Substitutions in a nanobody designed against a YlxR family protein

The surface covered by the nanobody combined a helical stretch of the target, bearing both hydrophobic and charged side chains, with a neighbouring strand and loop. The target was a YlxR family protein from the Terrabacteria group, possibly a single domain of it. All structures and changes in binding described here were computed, and none was measured.

Target sequence: MSAGRKTHGRTCIACRQVADKPELVRVVRAVDGFIHIDPSGKVNGRGAYVHPRQQCFDAAIRRRRFDHALKVRLQEDDTDKLLKDFERLKNVIEFDAHKEGDSS

Starting nanobody sequence: EVQLVESGGGLVQPGGSLRLSCAASGYILSIVLIGWYRQAPGKGREFVAAIIGFRRKKYADSVKGRFTISRDNSKNTVYLQMNSLRAEDTAVYYCAAKLLSPDERLYWGQGTQVTVSS

Folding the sequences together gives this model.
């Protein structure tokens, strides 16, 4: 019997806790070799999932968890870009309830 | 660049339902927020509902339980199902998206009018 469960989660590569997919963000090594946050989840390539919070992103960088999960050695410019893009993503997640109507 | 086109607005009686659609095109794979804002006459734009990050949904308190946001990934379309409509839901509804980019700006559609009136 197929249960058809939608709560089958992914493991956060940083804290190793299982979470539902909506709680995690994908980082992808795309087929062109570029490494980036993939908000769509649709970019072809090898992916890794992480909580969109500072503690998890920092730990994943520091402990080389992206390198292991993506089967590549991240260079300094890869990690710099991921951290800048993560800061933007974090701001979107935390900000929209308080300020989205004000900027018009 | 992203282009957003809303549809589905109209006139409806209190207690009625409408479904809004927002078709997205352009650089849609970088979207980190897509959803709905509304602006009633004489007021600022206010947040209604959005899909954030991978699939996280958020709603304004005023619409929780009545409105449902959803996405059809095969059509790059986001929907707002609006049930139990009230006069205070009358507004121009805008689709909005934010890309994961240094620019950090919101992209807006042109809006669709929703009028709840007896």
């Amino acid at each position: 019997m197929s249960a058809g469960r939608k709560t089958h989660g992914r493991t956060c590569i940083a804290c190793r806790q299982v979470a539902d997919k909506p709680e995690l963000v994908r980082v992808v090594r795309a087929v062109d070799g570029f490494i980036h946050i993939d908000p769509s989840g649709k970019v072809n390539g090898r992916g890794a999932y992480v909580h969109p919070r500072q503690q998890c992103f920092d730990a994943a960088i520091r402990r080389r968890r992206f390198d292991h999960a993506l089967k590549v050695r991240l260079q300094e410019d890869d990690t710099d870009k991921l951290l800048k893009d993560f800061e933007r993503l974090k701001n979107v997640i935390e900000f929209d309830a308080h300020k989205e109507g004000d900027s018009s | 660049e992203v282009q957003l086109v809303e549809s589905g607005g109209g006139l409806v009686q209190p207690g009625g339902s409408l479904r809004l659609s927002c078709a997205a095109s352009g650089y849609i794979l970088s979207i980190v927020l897509i959803g709905w804002y509304r602006q009633a006459p004489g007021k600022g734009r206010e947040f209604v509902a959005a899909i954030i990050g991978f699939r996280r949904k958020k709603y304004a308190d005023s619409v929780k339980g009545r409105f449902t946001i959803s996405r059809d990934n095969s059509k790059n379309t986001v929907y707002l199902q609006m049930n139990s409509l009230r006069a205070e839901d009358t507004a121009v509804y805008y689709c909005a998206a934010k890309l994961l980019s240094p620019d950090e700006r919101l992209y807006w559609g042109q809006g669709t009018q929703v009028t709840v009136s007896s």

Residues were numbered sequentially along each chain, without an antibody numbering scheme. Each variant was made from, and compared with, the best design so far, termed the baseline. Substitutions were always in the nanobody, mainly in its binding loops, CDR1, CDR2 and CDR3.

The first variant combined Phe54 to Tyr in CDR2 with Pro102 to Tyr in CDR3. Phe54 had rested against target Leu24 and Gly41, and Pro102 against target Arg88. The pair was predicted to impair binding and was discarded. No reliable pose emerged, leaving it unclear whether the added hydroxyl at 54 or the replacement of a rigid proline was responsible.

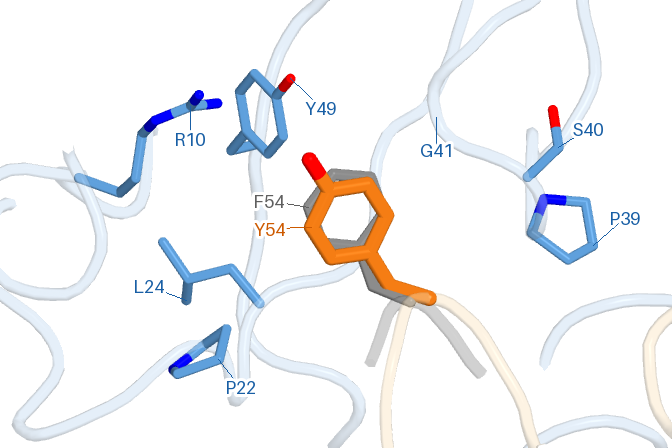
Phe54 to Tyr near target Leu24, Pro39, Ser40 and Gly41, with the old side chain gray, the new one orange and target residues blue. Only one of the repeated predictions is pictured each time, with dashes for its possible hydrogen bonds; the text goes by what most predictions agree on, which may be fewer bonds.

Ser30 to Asn in CDR1 was paired with Arg55 to Ser in CDR2. Ser30 had grazed target Pro39, while Arg55 lay against target Pro22. This variant ranked higher and became the baseline. Asn30 remained marginal, and Ser55 still reached Pro22. A small residue may have met the proline without the cost of confining a long, charged chain, although neither substitution was tested alone.

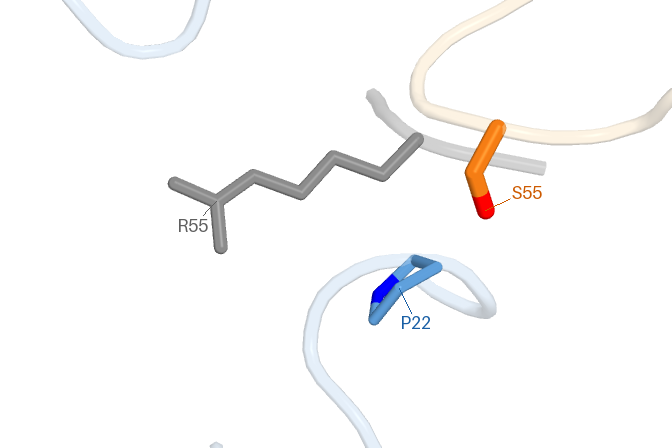
Arg55 to Ser beside target Pro22.

Within CDR1, Leu29 to Lys accompanied Leu33 to Gly. In the baseline, Leu29 touched target Ser40 and Val43, and Leu33 touched target Val92. The combination was expected to reduce affinity greatly, and the baseline stood. The complex could not be modelled with confidence. Glycine may have removed hydrophobic support from Val92, while lysine brought a positive charge close to target Lys42.

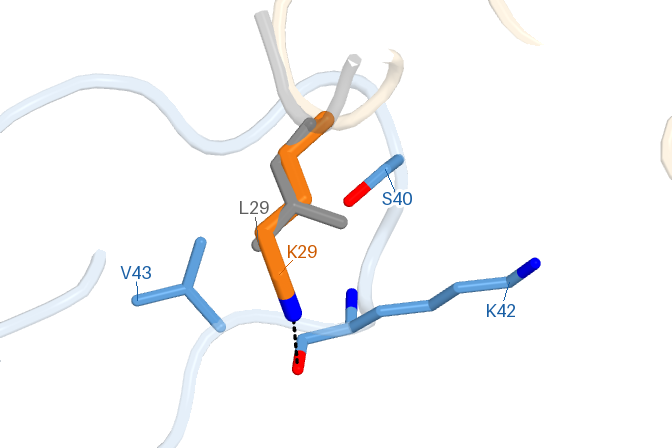
Leu29 to Lys near target Ser40, Lys42 and Val43.

Phe54 to Lys was tested alone, replacing a ring that now contacted target Pro22, Leu24, Pro39 and Ser40. It was predicted to diminish binding and was not retained. Its pose was uncertain, but a charged amine was plausibly a poor match for this largely nonpolar patch, which also lay near target Arg26.

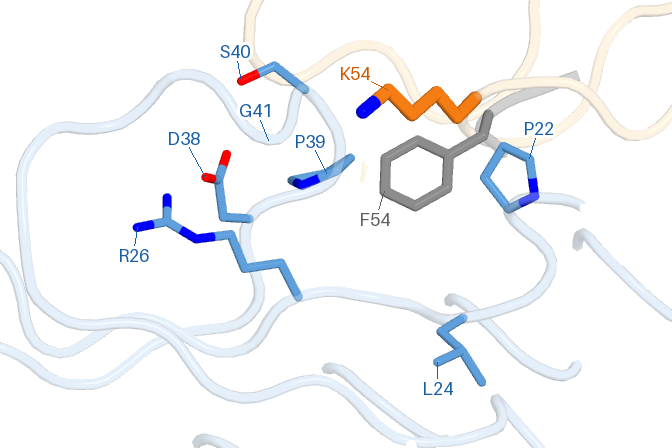
Phe54 to Lys among target Pro22, Leu24, Arg26, Pro39 and Ser40.

Ser55 to Val put a branched, nonpolar group in place of the serine beside target Pro22. Predicted binding was essentially unchanged, so serine stayed. Valine touched both Pro22 and target Glu23. The position apparently accepted either small side chain, and the extra contact brought no evident benefit.

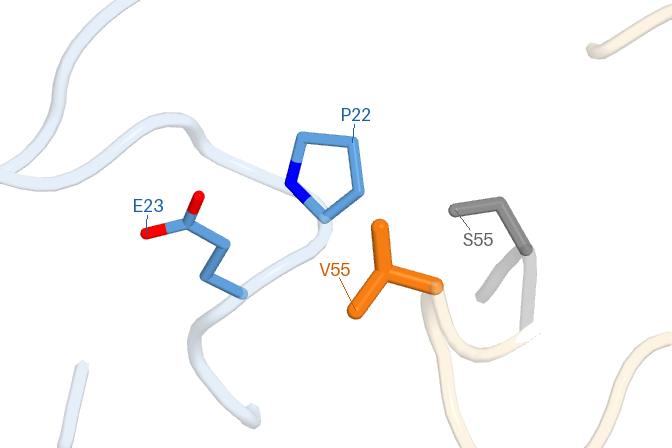
Ser55 to Val beside target Pro22 and Glu23.

Leu33 to His was combined with Arg56 to Gln in CDR2. Leu33 had covered target Val92, and Arg56 had formed a salt bridge with target Glu23 while leaning on target Ile93. The variant ranked far lower and was dropped. With no dependable pose, the cause could only be inferred: histidine placed a polar ring by a hydrophobic residue, and glutamine could not preserve the charge pair.

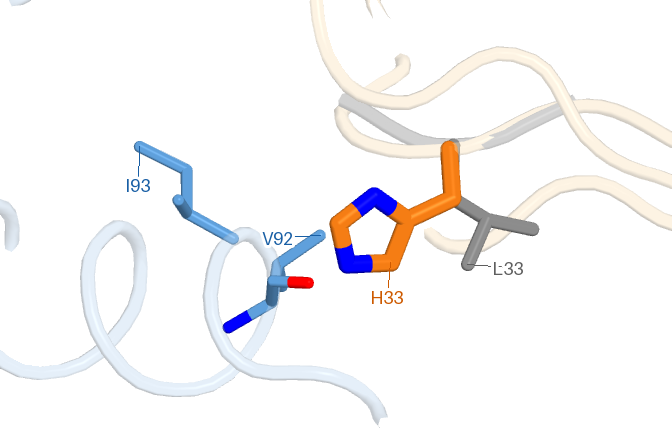
Leu33 to His by target Val92 and Ile93, with the variant superposed on the baseline pose.

Another variant carried Ile52 to Met in CDR2 and Leu100 to Phe in CDR3. Ile52 had contacted target Val92, Ile93 and Phe95, and Leu100 had nestled among target Ile37, Pro39, Asp85, Arg88 and Leu89. Together they were predicted to impair binding severely, and neither was kept. No convincing arrangement of the complex was found. Both replacements were hydrophobic, so shape was the likelier problem, perhaps a ring too large for the space around Leu100.

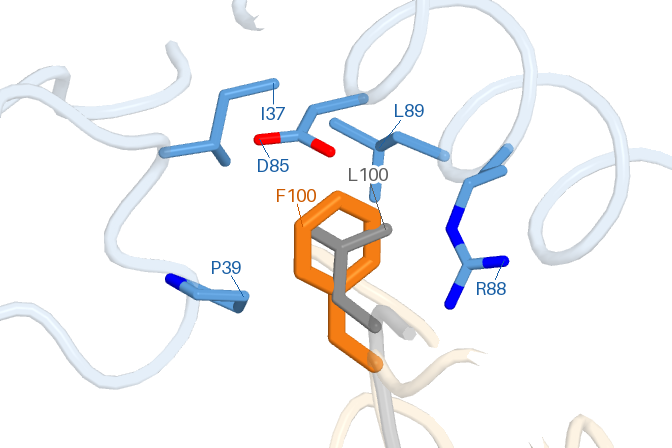
Leu100 to Phe among target Ile37, Pro39, Asp85, Arg88 and Leu89.

Arg56 to Val was tried with Pro102 to Tyr, altering the partner of target Glu23 and Ile93 and the proline against target Arg88. The pair was expected to hurt binding and was set aside. The resulting pose was unreliable. Valine lacked arginine's reach and charge, but Tyr102 had also appeared in an earlier lower-ranked variant, so either could have been responsible.

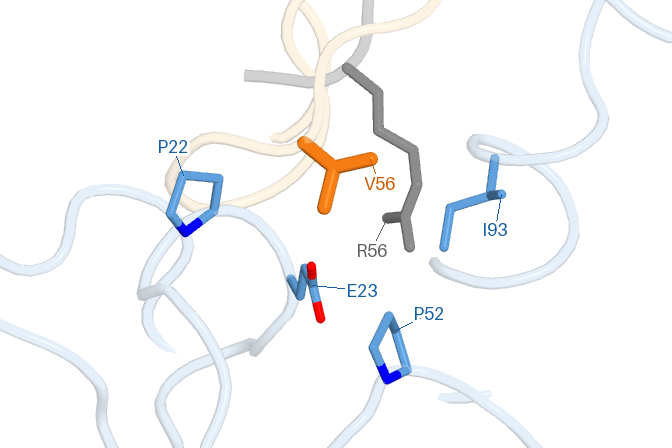
Arg56 to Val near target Pro22, Glu23, Pro52 and Ile93.

In CDR3, Pro102 to Gly was joined by Glu104 to Tyr. Both original residues had touched target Arg88, Glu104 through a salt bridge. A large reduction in affinity was expected, and the baseline was kept. The model gave no trustworthy pose. Loss of the negative charge, a more flexible loop, or both may have weakened the hold on Arg88.

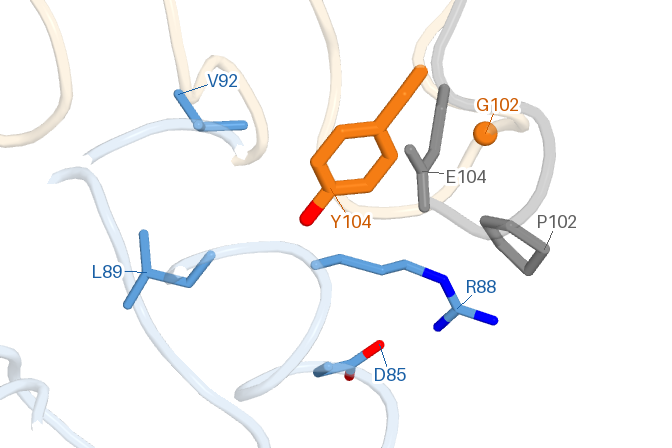
Pro102 to Gly and Glu104 to Tyr near target Asp85, Arg88, Leu89 and Val92, with the variant superposed on the baseline pose.

Gly53 to Leu added a side chain at a CDR2 position that had made no consistent contact with the target. This single substitution was predicted to boost binding substantially and gave the new baseline. Leu53 reached target Leu89 and Ile93. It probably filled space that glycine had left empty, burying more of the helix's hydrophobic face.

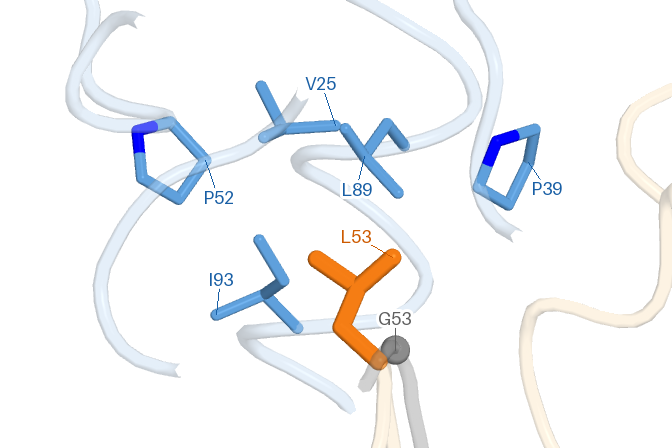
Gly53 to Leu among target Val25, Pro39, Pro52, Leu89 and Ile93.

Leu53 to Ile was then paired with Lys58 to Arg, also in CDR2. Leu53 had lain against target Leu89 and Ile93, and Lys58 had hydrogen bonded to the backbone of target Ile93 and Phe95. The variant ranked about level and was not adopted. Ile53 kept the same partners, whereas Arg58 bonded only to Ile93. Nanobody Arg56 gained a bond to the target Glu23 backbone, and Ser55 lost one to that of Pro22. These conservative exchanges seemed to balance out.

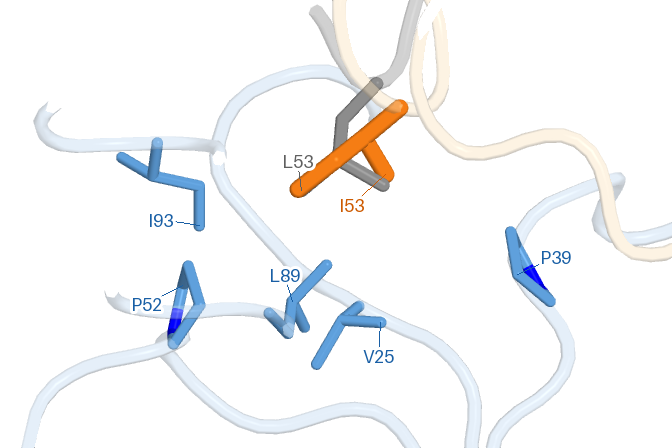
Leu53 to Ile among target Val25, Pro39, Pro52, Leu89 and Ile93.

Ile52 to Gly and Leu53 to Val shortened adjacent side chains, the former touching target Val92 and Ile93 and the latter Leu89 and Ile93. The variant ranked lower and went no further. Gly52 only brushed target Asp96, and Val53 retained Ile93 alone. The pose shifted, separating nanobody Leu33 from Val92 and moving Phe54 from target Ser40 toward Glu23, Leu24 and Pro52. Too little bulk apparently remained to seat CDR2 on the helix.

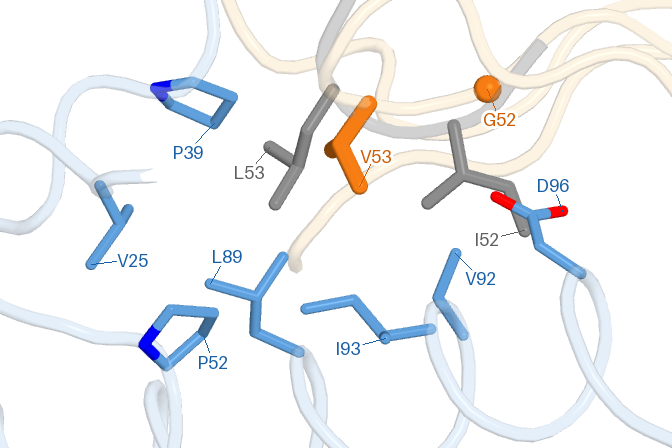
Ile52 to Gly and Leu53 to Val near target Leu89, Val92, Ile93 and Asp96.

Asn30 to Ser, a reversion at the fringe of target Pro39, was combined with Phe54 to Gly, which removed the ring from target Pro39 and Ser40. No appreciable change in binding was predicted, and the baseline remained. Ser30 stayed peripheral, Gly54 made no lasting contact, and nanobody Leu29 lost its backbone hydrogen bond with Ser40. The ring thus seemed dispensable, at least with Leu53 present, suggesting that the earlier lysine had introduced an unfavourable interaction of its own.

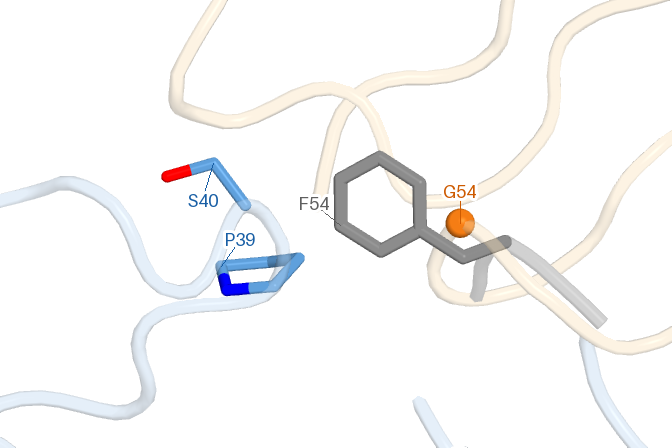
Phe54 to Gly near target Pro39 and Ser40.

Ile31 to Tyr in CDR1 came with Arg56 to Gly. Ile31 had only skimmed target Pro39, and Arg56 rested on target Ile93 in this baseline. The substitutions were predicted to diminish binding and were not carried forward. Neither new residue held a steady contact, and the nanobody shifted: its Val32 left target Leu89, Leu33 left Val92, and Leu29 lost its bond to Ser40. Phe54 moved toward target Glu23, Leu24 and Val25. Arginine may have helped to position the nanobody, though the bulky tyrosine could also have displaced CDR1.

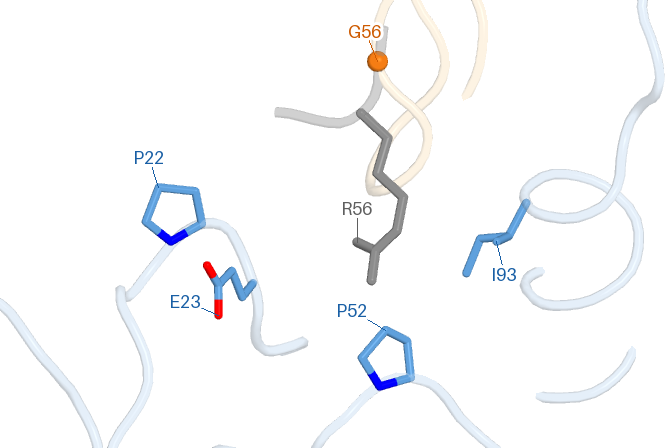
Arg56 to Gly near target Pro22, Glu23, Pro52 and Ile93.

Leu29 to Asp was tested with Phe54 to Gly. Leu29 had touched target Ser40 and shared a backbone hydrogen bond with it, while Phe54 lay against Pro39 and Ser40. Expected affinity was about the same, and the baseline was unchanged. Asp29 kept the backbone bond, added another hydrogen bond to Ser40 and touched target Val43. Gly54 again lacked steady contacts, and nanobody Lys58 lost its bond to the target Ile93 backbone. Position 29 appeared to tolerate an acid, perhaps because the backbone bond did not require leucine.

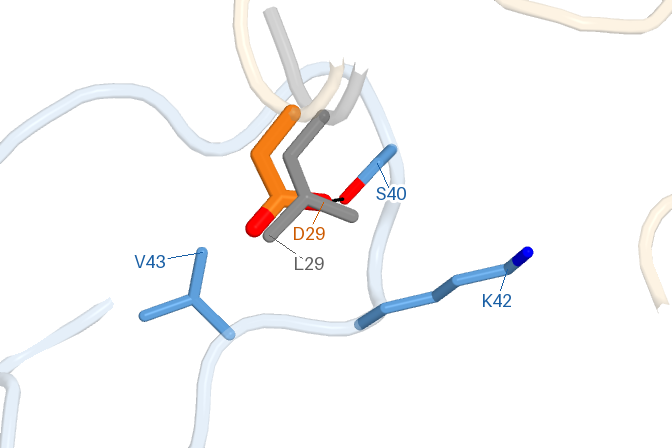
Leu29 to Asp near target Ser40, Lys42 and Val43.

Val32 to Ile and Ile34 to Leu were made together in CDR1. Val32 had contacted target Pro39, Leu89 and Val92, whereas Ile34 had no regular partner on the target. The pair was predicted to improve binding and was adopted. Ile32 kept the same neighbours, and Leu34 stayed out of contact. Nanobody Arg56 gained a hydrogen bond to the target Glu23 backbone, while Leu53 lost touch with Ile93. The larger Ile32 may have fitted more snugly, but an indirect effect of Leu34 could not be excluded.

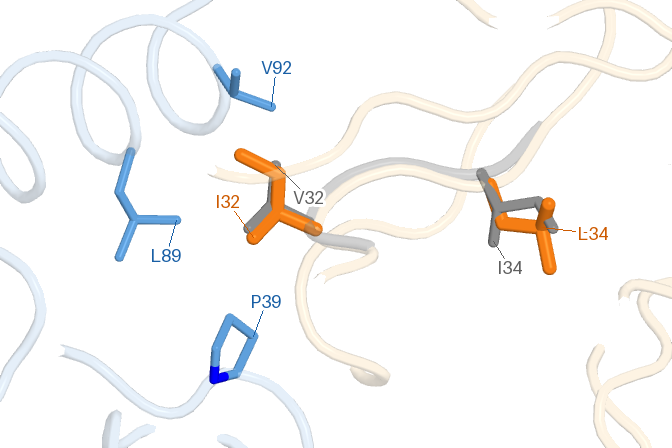
Val32 to Ile and Ile34 to Leu, with target Pro39, Leu89 and Val92.

This last variant was the best overall. It carried Ser30 to Asn, Val32 to Ile, Ile34 to Leu, Gly53 to Leu and Arg55 to Ser, and ranked far higher than the starting design, although its interface was predicted with only moderate confidence.

Final nanobody sequence: EVQLVESGGGLVQPGGSLRLSCAASGYILNIILLGWYRQAPGKGREFVAAIILFSRKKYADSVKGRFTISRDNSKNTVYLQMNSLRAEDTAVYYCAAKLLSPDERLYWGQGTQVTVSS

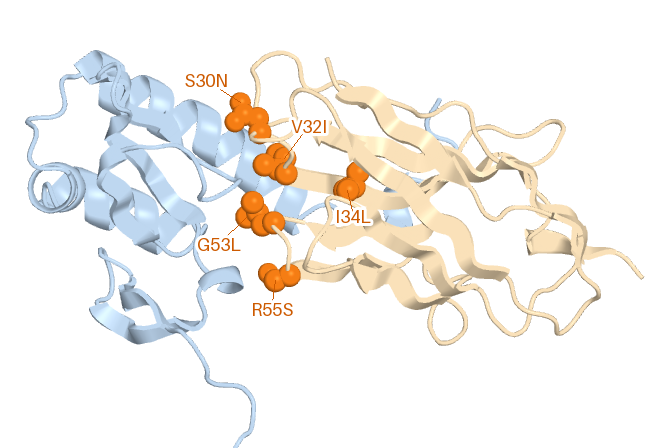
The final complex, with the target pale blue, the nanobody pale orange and side chains that differ from the start shown as orange spheres.

Overall, the predictions favoured aliphatic side chains over the target's hydrophobic patch of Pro39, Leu89, Val92 and Ile93. Nanobody Ile32, Leu33, Ile52, Leu53 and Leu100 supplied them, with the clearest evidence for a leucine-sized residue at 53. Around this core, they favoured keeping Pro102 and acidic Glu104 against target Arg88, and Arg56 within reach of target Glu23 and Ile93, though these were only changed in pairs. Lys58 offered a hydrogen bond donor to the target backbone at Ile93 and Phe95. Small residues sufficed at 55, while 29, 30 and 54 allowed some latitude. The predictions argued against lysine at 54 and, on evidence from paired substitutions, against shrinking 52 and 53, putting glycine or histidine at 33, placing an aromatic ring at 100, or removing the charges at 56 and 104.